User: The target is a SnoaL-like domain-containing protein from Actinomycetes.

Target sequence: MTDNTAHPRPDLPFDQRLQYLADRVEIQDLMVRYALGQDLHQAGDNGVLEQWDTVFAPEATVDYSAAGGPPLKDIHYRVLVDVMRGSDGSMSGLLKWQHFQGVSAVDVDGDTAVARTQHLHTHKGGLDGQGWNLIETGFFVDRLVRRPEGWRIVHRTLEIIWMDSFPTV

Starting nanobody, numbered sequentially: EVQLVESGGGLVQPGGSLRLSCAASGFYFDVNFMSWVRQAPGKGLEWVATISPDGSRTDYVDSVKGRFTISRDNAKKSLYLQMNSLRAEDTAVYYCAKLFMPSRQPTSRGQGTLVTVSS

Predicted structure:
Amino acid sequence: MTDNTAHPRPDLPFDQRLQYLADRVEIQDLMVRYALGQDLHQAGDNGVLEQWDTVFAPEATVDYSAAGGPPLKDIHYRVLVDVMRGSDGSMSGLLKWQHFQGVSAVDVDGDTAVARTQHLHTHKGGLDGQGWNLIETGFFVDRLVRRPEGWRIVHRTLEIIWMDSFPTV
Amino acid sequence: EVQLVESGGGLVQPGGSLRLSCAASGFYFDVNFMSWVRQAPGKGLEWVATISPDGSRTDYVDSVKGRFTISRDNAKKSLYLQMNSLRAEDTAVYYCAKLFMPSRQPTSRGQGTLVTVSS
């Protein structure tokens, strides 16, 4: 596994530096578009795929087993949307959410890349007039490939550092 | 629509045992964390226990550790709570609850089943 905590490589020849920087910027835009896929589509709006179909490669899989155990390991990203969203999805009953992500550590190697992105995910929920918030922190670890339409994620792993909930005051 | 139907409550003497059941429908049961919560007379909801989707991880409020066991049967879409060594302070309405992630905060619950522990 490539160590994507390595420092940038400003000593590349000029044309390779331009390509490397362009690739890094495009990959950062994918991370933002993933978060917009969740955050532009609040409760009652399941249109996540409007963004995610331009973030993930068609064959892409995810490992969200840190959150939901083995049933969420190495599933297609569209299956993840199916099990999370809608009236029978795991996010049913939540009121609002935000998937804030930091700047990614990216290591580009030709037509492939690895990225590690810190995340701070927040969720507001409630039941029977009792409101609560849930914070989940961690990383996304991504493998990416260059496609004719641009960079795409082919595999995403969710890692959780910690998670906790507290009542709304 | 999420439906959770609890059963198995009743009157029991201190030191006795009860097994609660919950029939679940209307959601993807086998990918959700499930929980038991309870409400004692005149008090708010108290989290009791949580179980992961595959049943491999469980957690309990300190007051019931060693006495209560949460379990699930995903083929039957059912959740269980085995309650042993019951005490008067366990008297409550017990609710089956669906959680978002392994939080102590339910997004849905059933109508409850009453457990009364009295001598």

All structures and binding changes here come from computation, not experiment.

Round 1 makes the binder mutations Pro53→Lys and Ser108→Asn. Pro53 in CDR2 rests against target Gly68, and Ser108 in CDR3 grazes target Leu127. What happens?

Expert: The pair is predicted to weaken binding greatly, and no reliable pose emerges. Lysine may fit poorly where compact proline sat, but neither mutation is tested alone. The start remains the parent sequence.

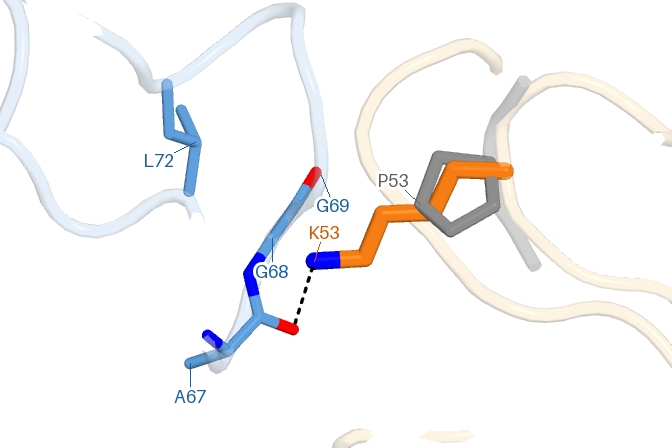
Pro53→Lys near target Ala67, Gly68 and Leu72, with the old side chain gray, the new orange and target residues blue. In every panel, a dashed line is a polar contact in that particular model; only those that persist from model to model count as bonds in the text.

User: Round 2 tries Tyr28→His in CDR1 and Pro102→Arg in CDR3. Tyr28 touches target Val83 and Asp88, while Pro102 meets target Met163.

Expert: This design is predicted to bind better and becomes the parent sequence. His28 keeps the Val83 contact and hydrogen-bonds to the backbone of target Asp82. Arg102 still meets Met163, though binder Lys98 loses a bond to target Ser92. The added polar contact may help, but either mutation could be responsible.

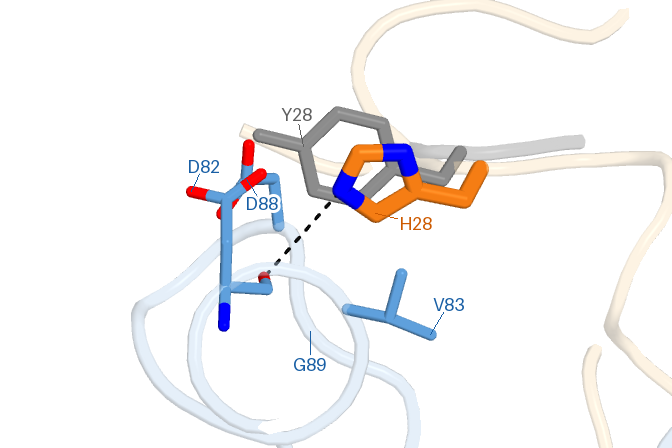
Tyr28→His beside target Asp82, Val83 and Asp88.

User: Round 3 pairs Asp30→Pro with Arg102→Ile. Asp30 in CDR1 brushes target Pro71, and Arg102 leans on target Met163.

Expert: It is strongly disfavored by the calculation and is dropped. With no dependable pose, the cause is uncertain: proline may strain CDR1, or branched isoleucine may lack arginine's reach.

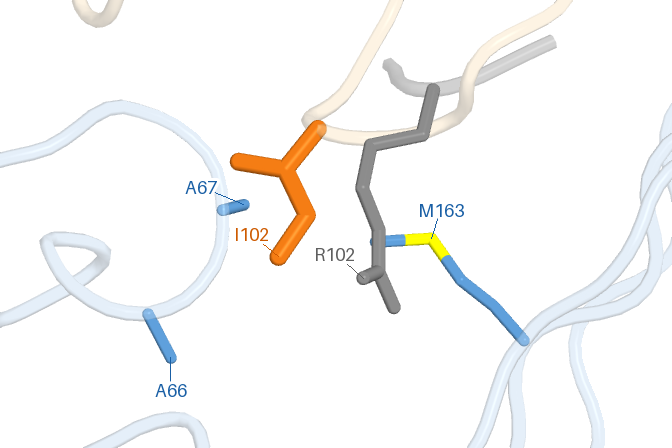
Arg102→Ile near target Ala66, Ala67 and Met163.

User: Round 4 combines Arg102→Ile, Gln105→Met and Thr107→Ser in CDR3. On the target, Arg102 touches Met163, Gln105 touches Trp132, and Thr107 contacts Gly93 and Trp132 while bonding to the Ser92 backbone.

Expert: The combination is far inferior by the score, so the parent sequence stays. Its placement is unreliable. Serine lacks a methyl group that may help packing, but Ile102, shared with the previous round, could also explain the loss.

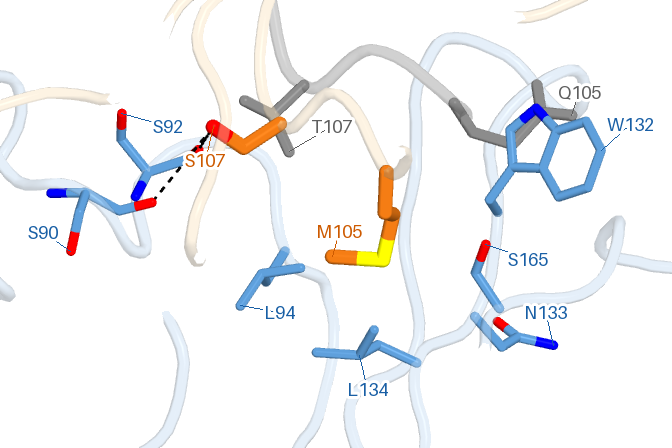
Thr107→Ser and Gln105→Met around target Ser92, Trp132 and Leu134.

User: What about round 5, with Gly26→Ala, Arg102→Lys and Ser103→Asp? Gly26 in CDR1 skims target Asp88, while Arg102 and Ser103 contact target Met163 and Leu134, respectively.

Expert: These mutations are predicted to diminish binding and are not kept. Those contacts persist, but Asp103 sits near target Asp164, suggesting repulsion between negative charges. Packing against target Gly68 and Glu136 is also lost.

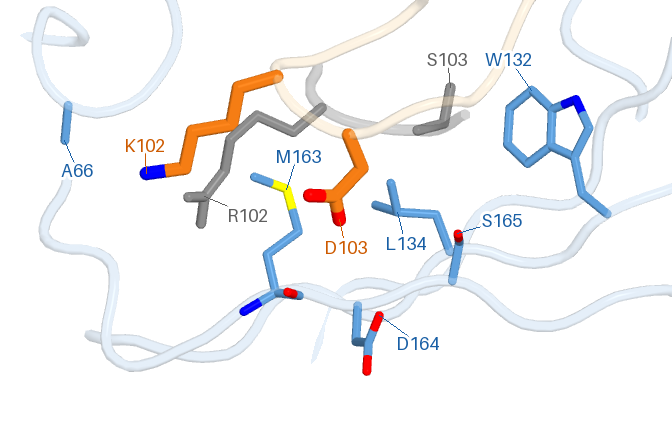
Ser103→Asp and Arg102→Lys near target Leu134, Met163 and Asp164.

User: Round 6 brings Phe27→Lys and Phe33→Tyr in CDR1, plus Met101→Ile in CDR3. On the target, Phe27 lies against Asp88, Phe33 grazes Ala67, and Met101 touches Ala67, Leu134, Glu136 and Met163.

Expert: The set is predicted to strengthen binding, and all three carry forward. Lys27 forms a salt bridge with target Asp82, and binder residues 27, 28 and 32 hydrogen-bond to target Asp88. Tyr33 meets target Gly68, while Ile101 retains Ala67 and Met163. Lysine plausibly suits this acidic patch better than phenylalanine, although its contribution is not isolated.

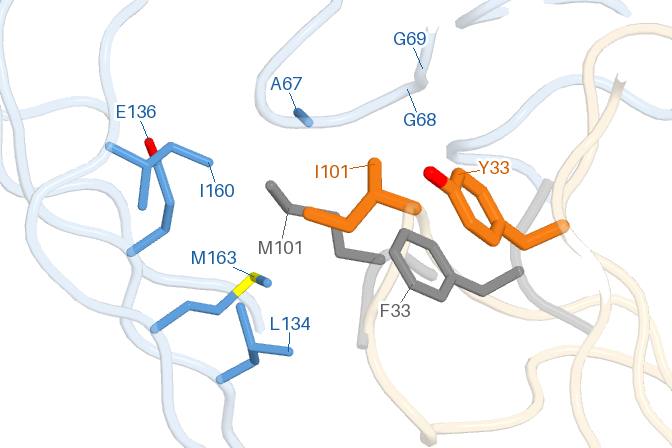
Met101→Ile and Phe33→Tyr near target Ala67, Gly68, Leu134 and Met163.

User: Round 7 makes the reversions His28→Tyr and Arg102→Pro. His28 now bonds to target Asp82 and Asp88 and touches Val83. Arg102 bonds to the target backbone at Ala66 and Ala67 and touches Met163.

Expert: Reverting is predicted to weaken binding sharply, so histidine and arginine stay. Tyr28 still bonds to Asp82 but leaves Asp88, and Pro102 keeps only Met163. Proline has no hydrogen-bond donor, which may account for part of the loss.

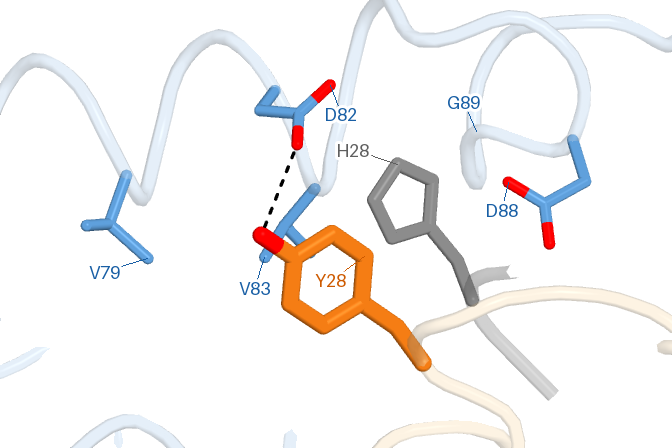
His28→Tyr beside target Val79, Asp82, Val83 and Asp88.

User: Round 8 tests Lys98→Asn and Pro106→Tyr in CDR3. Lys98 hydrogen-bonds to target Gly89 and Ser92, and Pro106 sits against target Leu127.

Expert: This variant is predicted to bind much worse and is discarded without a trustworthy pose. Asparagine may be too short to reach that target loop, and losing proline may loosen CDR3.

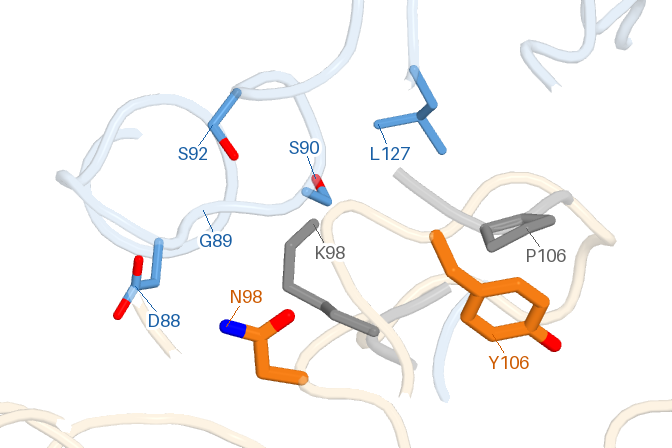
Lys98→Asn and Pro106→Tyr near target Gly89, Ser92 and Leu127.

User: How does round 9 fare, with Asn32→Phe, Pro53→Leu and Phe100→Ile? Asn32 bonds to the backbone of target Asp88, and Pro53 touches target Pro71. Phe100 in CDR3 nestles among target Met91, Leu94, His123, Trp132 and Leu134.

Expert: It is heavily disfavored by the calculation, leaving the parent sequence unchanged. No convincing complex is modelled. Isoleucine might underfill the largely hydrophobic pocket, and a phenylalanine side chain at 32 cannot hydrogen-bond as asparagine can.

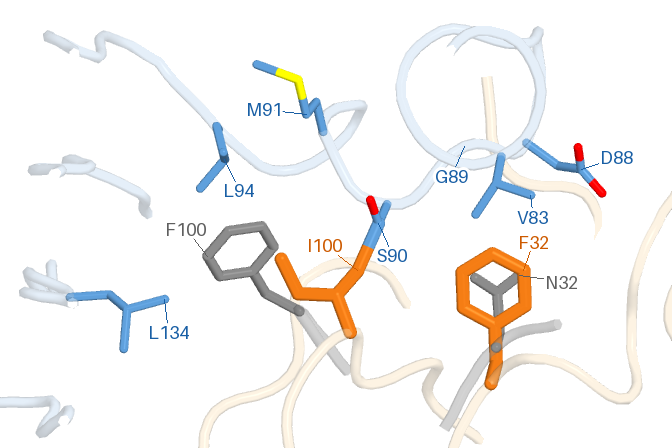
Phe100→Ile and Asn32→Phe among target Asp88, Met91, Leu94 and Leu134.

User: Round 10 introduces Asp30→Thr and Leu99→Thr. Asp30 only brushes target Pro71, and Leu99 in CDR3 has no consistent target contact.

Expert: Together they are predicted to boost binding, and both join the parent sequence. Neither threonine holds a steady contact, so direct interactions do not explain the gain. Elsewhere, binder Tyr33 gains a hydrogen bond to target Ala67, and framework Leu45 gains one to target Gln130, perhaps through a shift in the binder's seating.

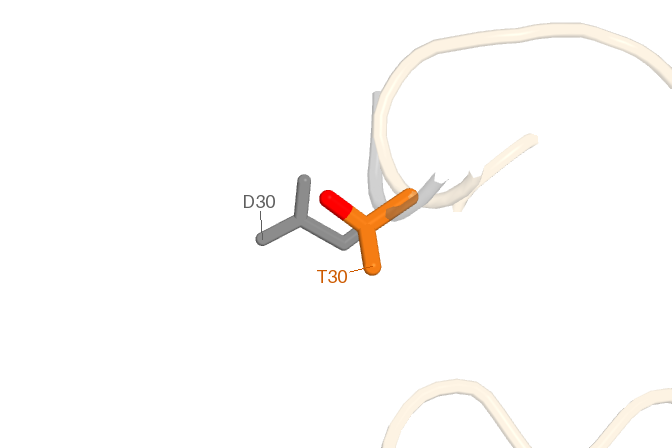
Asp30→Thr, with no target residue close enough to draw.

User: Round 11 tries Asn32→Tyr and Gln105→Tyr. Asn32 bonds to the target backbone at Asp88 and Ser90, while Gln105 rests on target Trp132.

Expert: The result is about level by the score, and the parent sequence stands. Tyr32 keeps the Asp88 bond but only packs against Ser90. Tyr105 adds target Ser165, Phe166 and Pro167. Hydrogen bonds elsewhere come and go, so gains and losses may cancel.

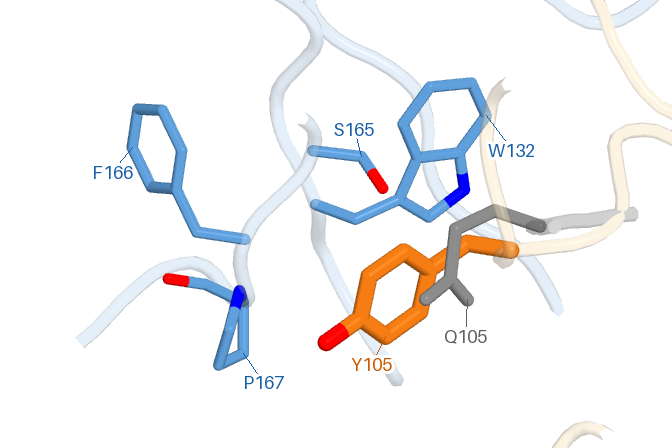
Gln105→Tyr beside target Trp132, Ser165, Phe166 and Pro167.

User: Round 12 makes Phe100→Ser and Arg102→Val. Phe100 occupies its pocket around target Leu94, and Arg102 contacts target Ala66, Ala67 and Met163.

Expert: The pair is predicted to diminish binding severely and is set aside. No pose is reliable, but serine probably leaves the pocket unfilled, and valine's side chain cannot bond to the target backbone.

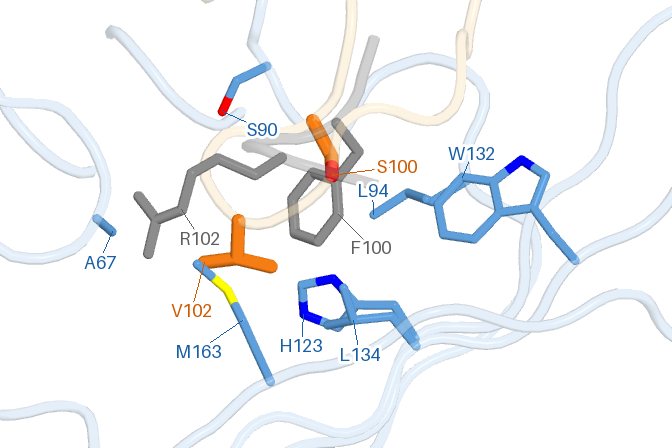
Phe100→Ser and Arg102→Val near target Ala67, Leu94, His123 and Met163.

User: Round 13 uses Lys98→Ile and Thr107→Trp. Both old residues bond to target Ser92. Lys98 also reaches target Gly89, and Thr107 touches target Gly93 and Trp132.

Expert: By the score this is far inferior, and neither is retained. The binder cannot be placed with confidence. Isoleucine removes the bonding amine, and tryptophan may be too bulky for threonine's space.

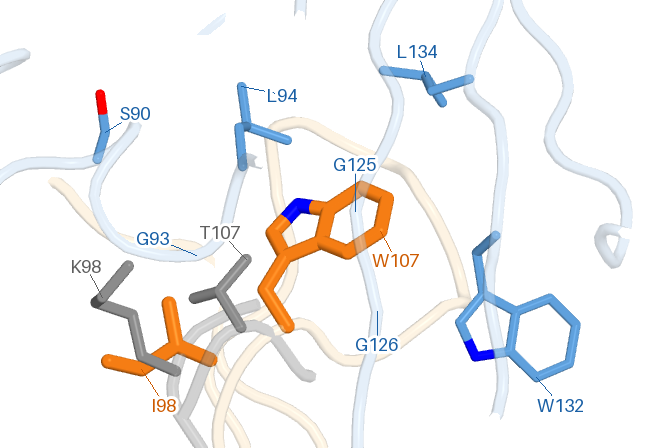
Thr107→Trp and Lys98→Ile near target Ser90, Gly93 and Trp132.

User: What of round 14, Phe100→Tyr with Ser103→Pro? Phe100 sits in the pocket by target His123, while Ser103 touches target Leu134 and bonds through its backbone to target Ser165.

Expert: The design is predicted to bind far worse and is not adopted. Tyr100 keeps the pocket contacts and adds a hydrogen bond to His123. However, Pro103 loses steady contact, and binder Tyr33 and Arg102 lose their bonds to the target backbone. Proline's missing amide hydrogen or the cost of burying a hydroxyl could be responsible.

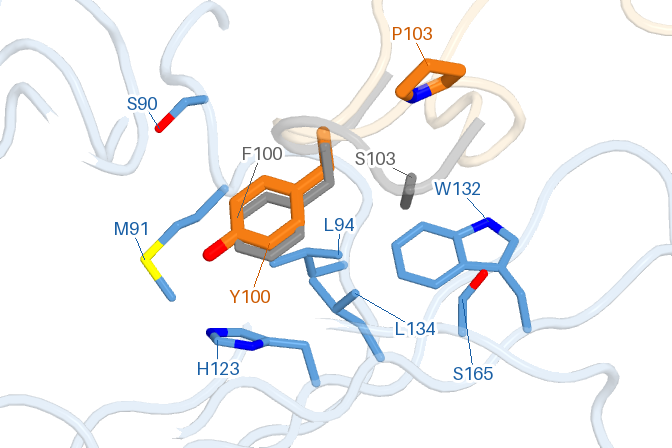
Phe100→Tyr and Ser103→Pro near target His123, Leu134 and Ser165.

User: Round 15 pairs Phe100→Leu with Ile101→Phe. Phe100's pocket contacts include target Ser90 and Met91, and Ile101 touches target Ala67 and Met163.

Expert: This is strongly disfavored by the calculation, so the parent sequence holds. Leu100 loses Ser90 and Met91, Phe101 gains no partners, and hydrogen bonds to target Ala67 disappear. Leucine may be too small for the pocket, while the larger neighbor may displace the loop.

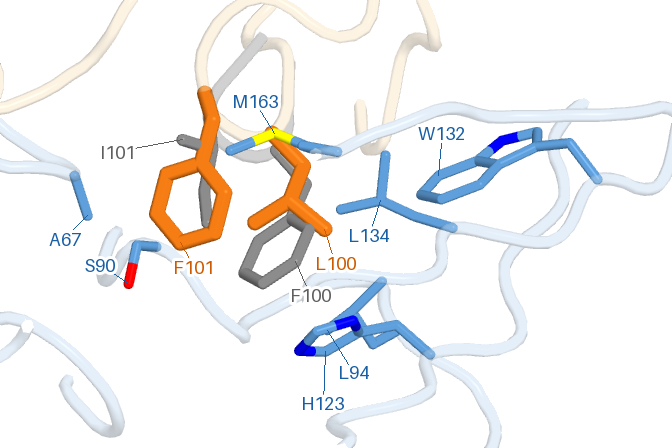
Phe100→Leu and Ile101→Phe among target Ala67, Leu94, Trp132 and Met163.

User: Which design is best overall, and what does this target want?

Expert: The round 10 design is predicted to bind far better than the start. It carries Phe27→Lys, Tyr28→His, Asp30→Thr, Phe33→Tyr, Leu99→Thr, Met101→Ile and Pro102→Arg.

Final sequence: EVQLVESGGGLVQPGGSLRLSCAASGKHFTVNYMSWVRQAPGKGLEWVATISPDGSRTDYVDSVKGRFTISRDNAKKSLYLQMNSLRAEDTAVYYCAKTFIRSRQPTSRGQGTLVTVSS

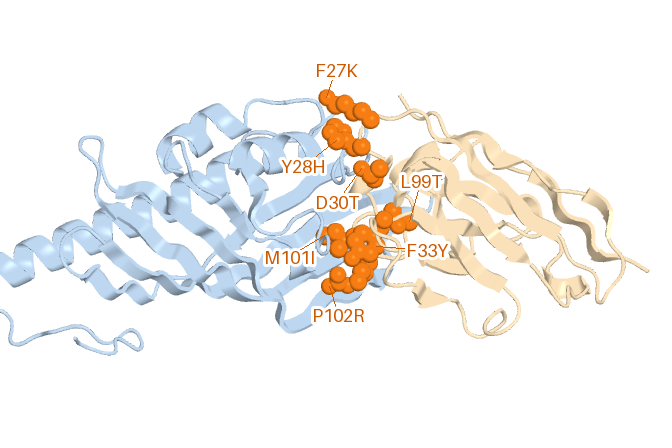
The final complex, with the target pale blue, the binder pale orange and side chains differing from the start as orange spheres.

The predictions favor a polar CDR1, with Lys27, His28 and Asn32 facing the target's acidic Asp82 and Asp88 patch. In CDR3, they favor aromatic Phe100 in the pocket around target Met91, Leu94 and Leu134, with aliphatic Ile101 against target Met163. Long hydrogen-bond donors, Lys98 and Arg102, reach the target backbone, while small Ser103 and Thr107 fit beside target Leu134 and Trp132. Binder Pro106 and Arg109 cover target Leu127, and Arg109 pairs with target Asp128.

Because mutations always come in groups, the cautions are inferences. The predictions argue against shrinking binder residue 100, replacing Lys98 or Arg102, putting an acid or proline at 103, or adding bulk at 107.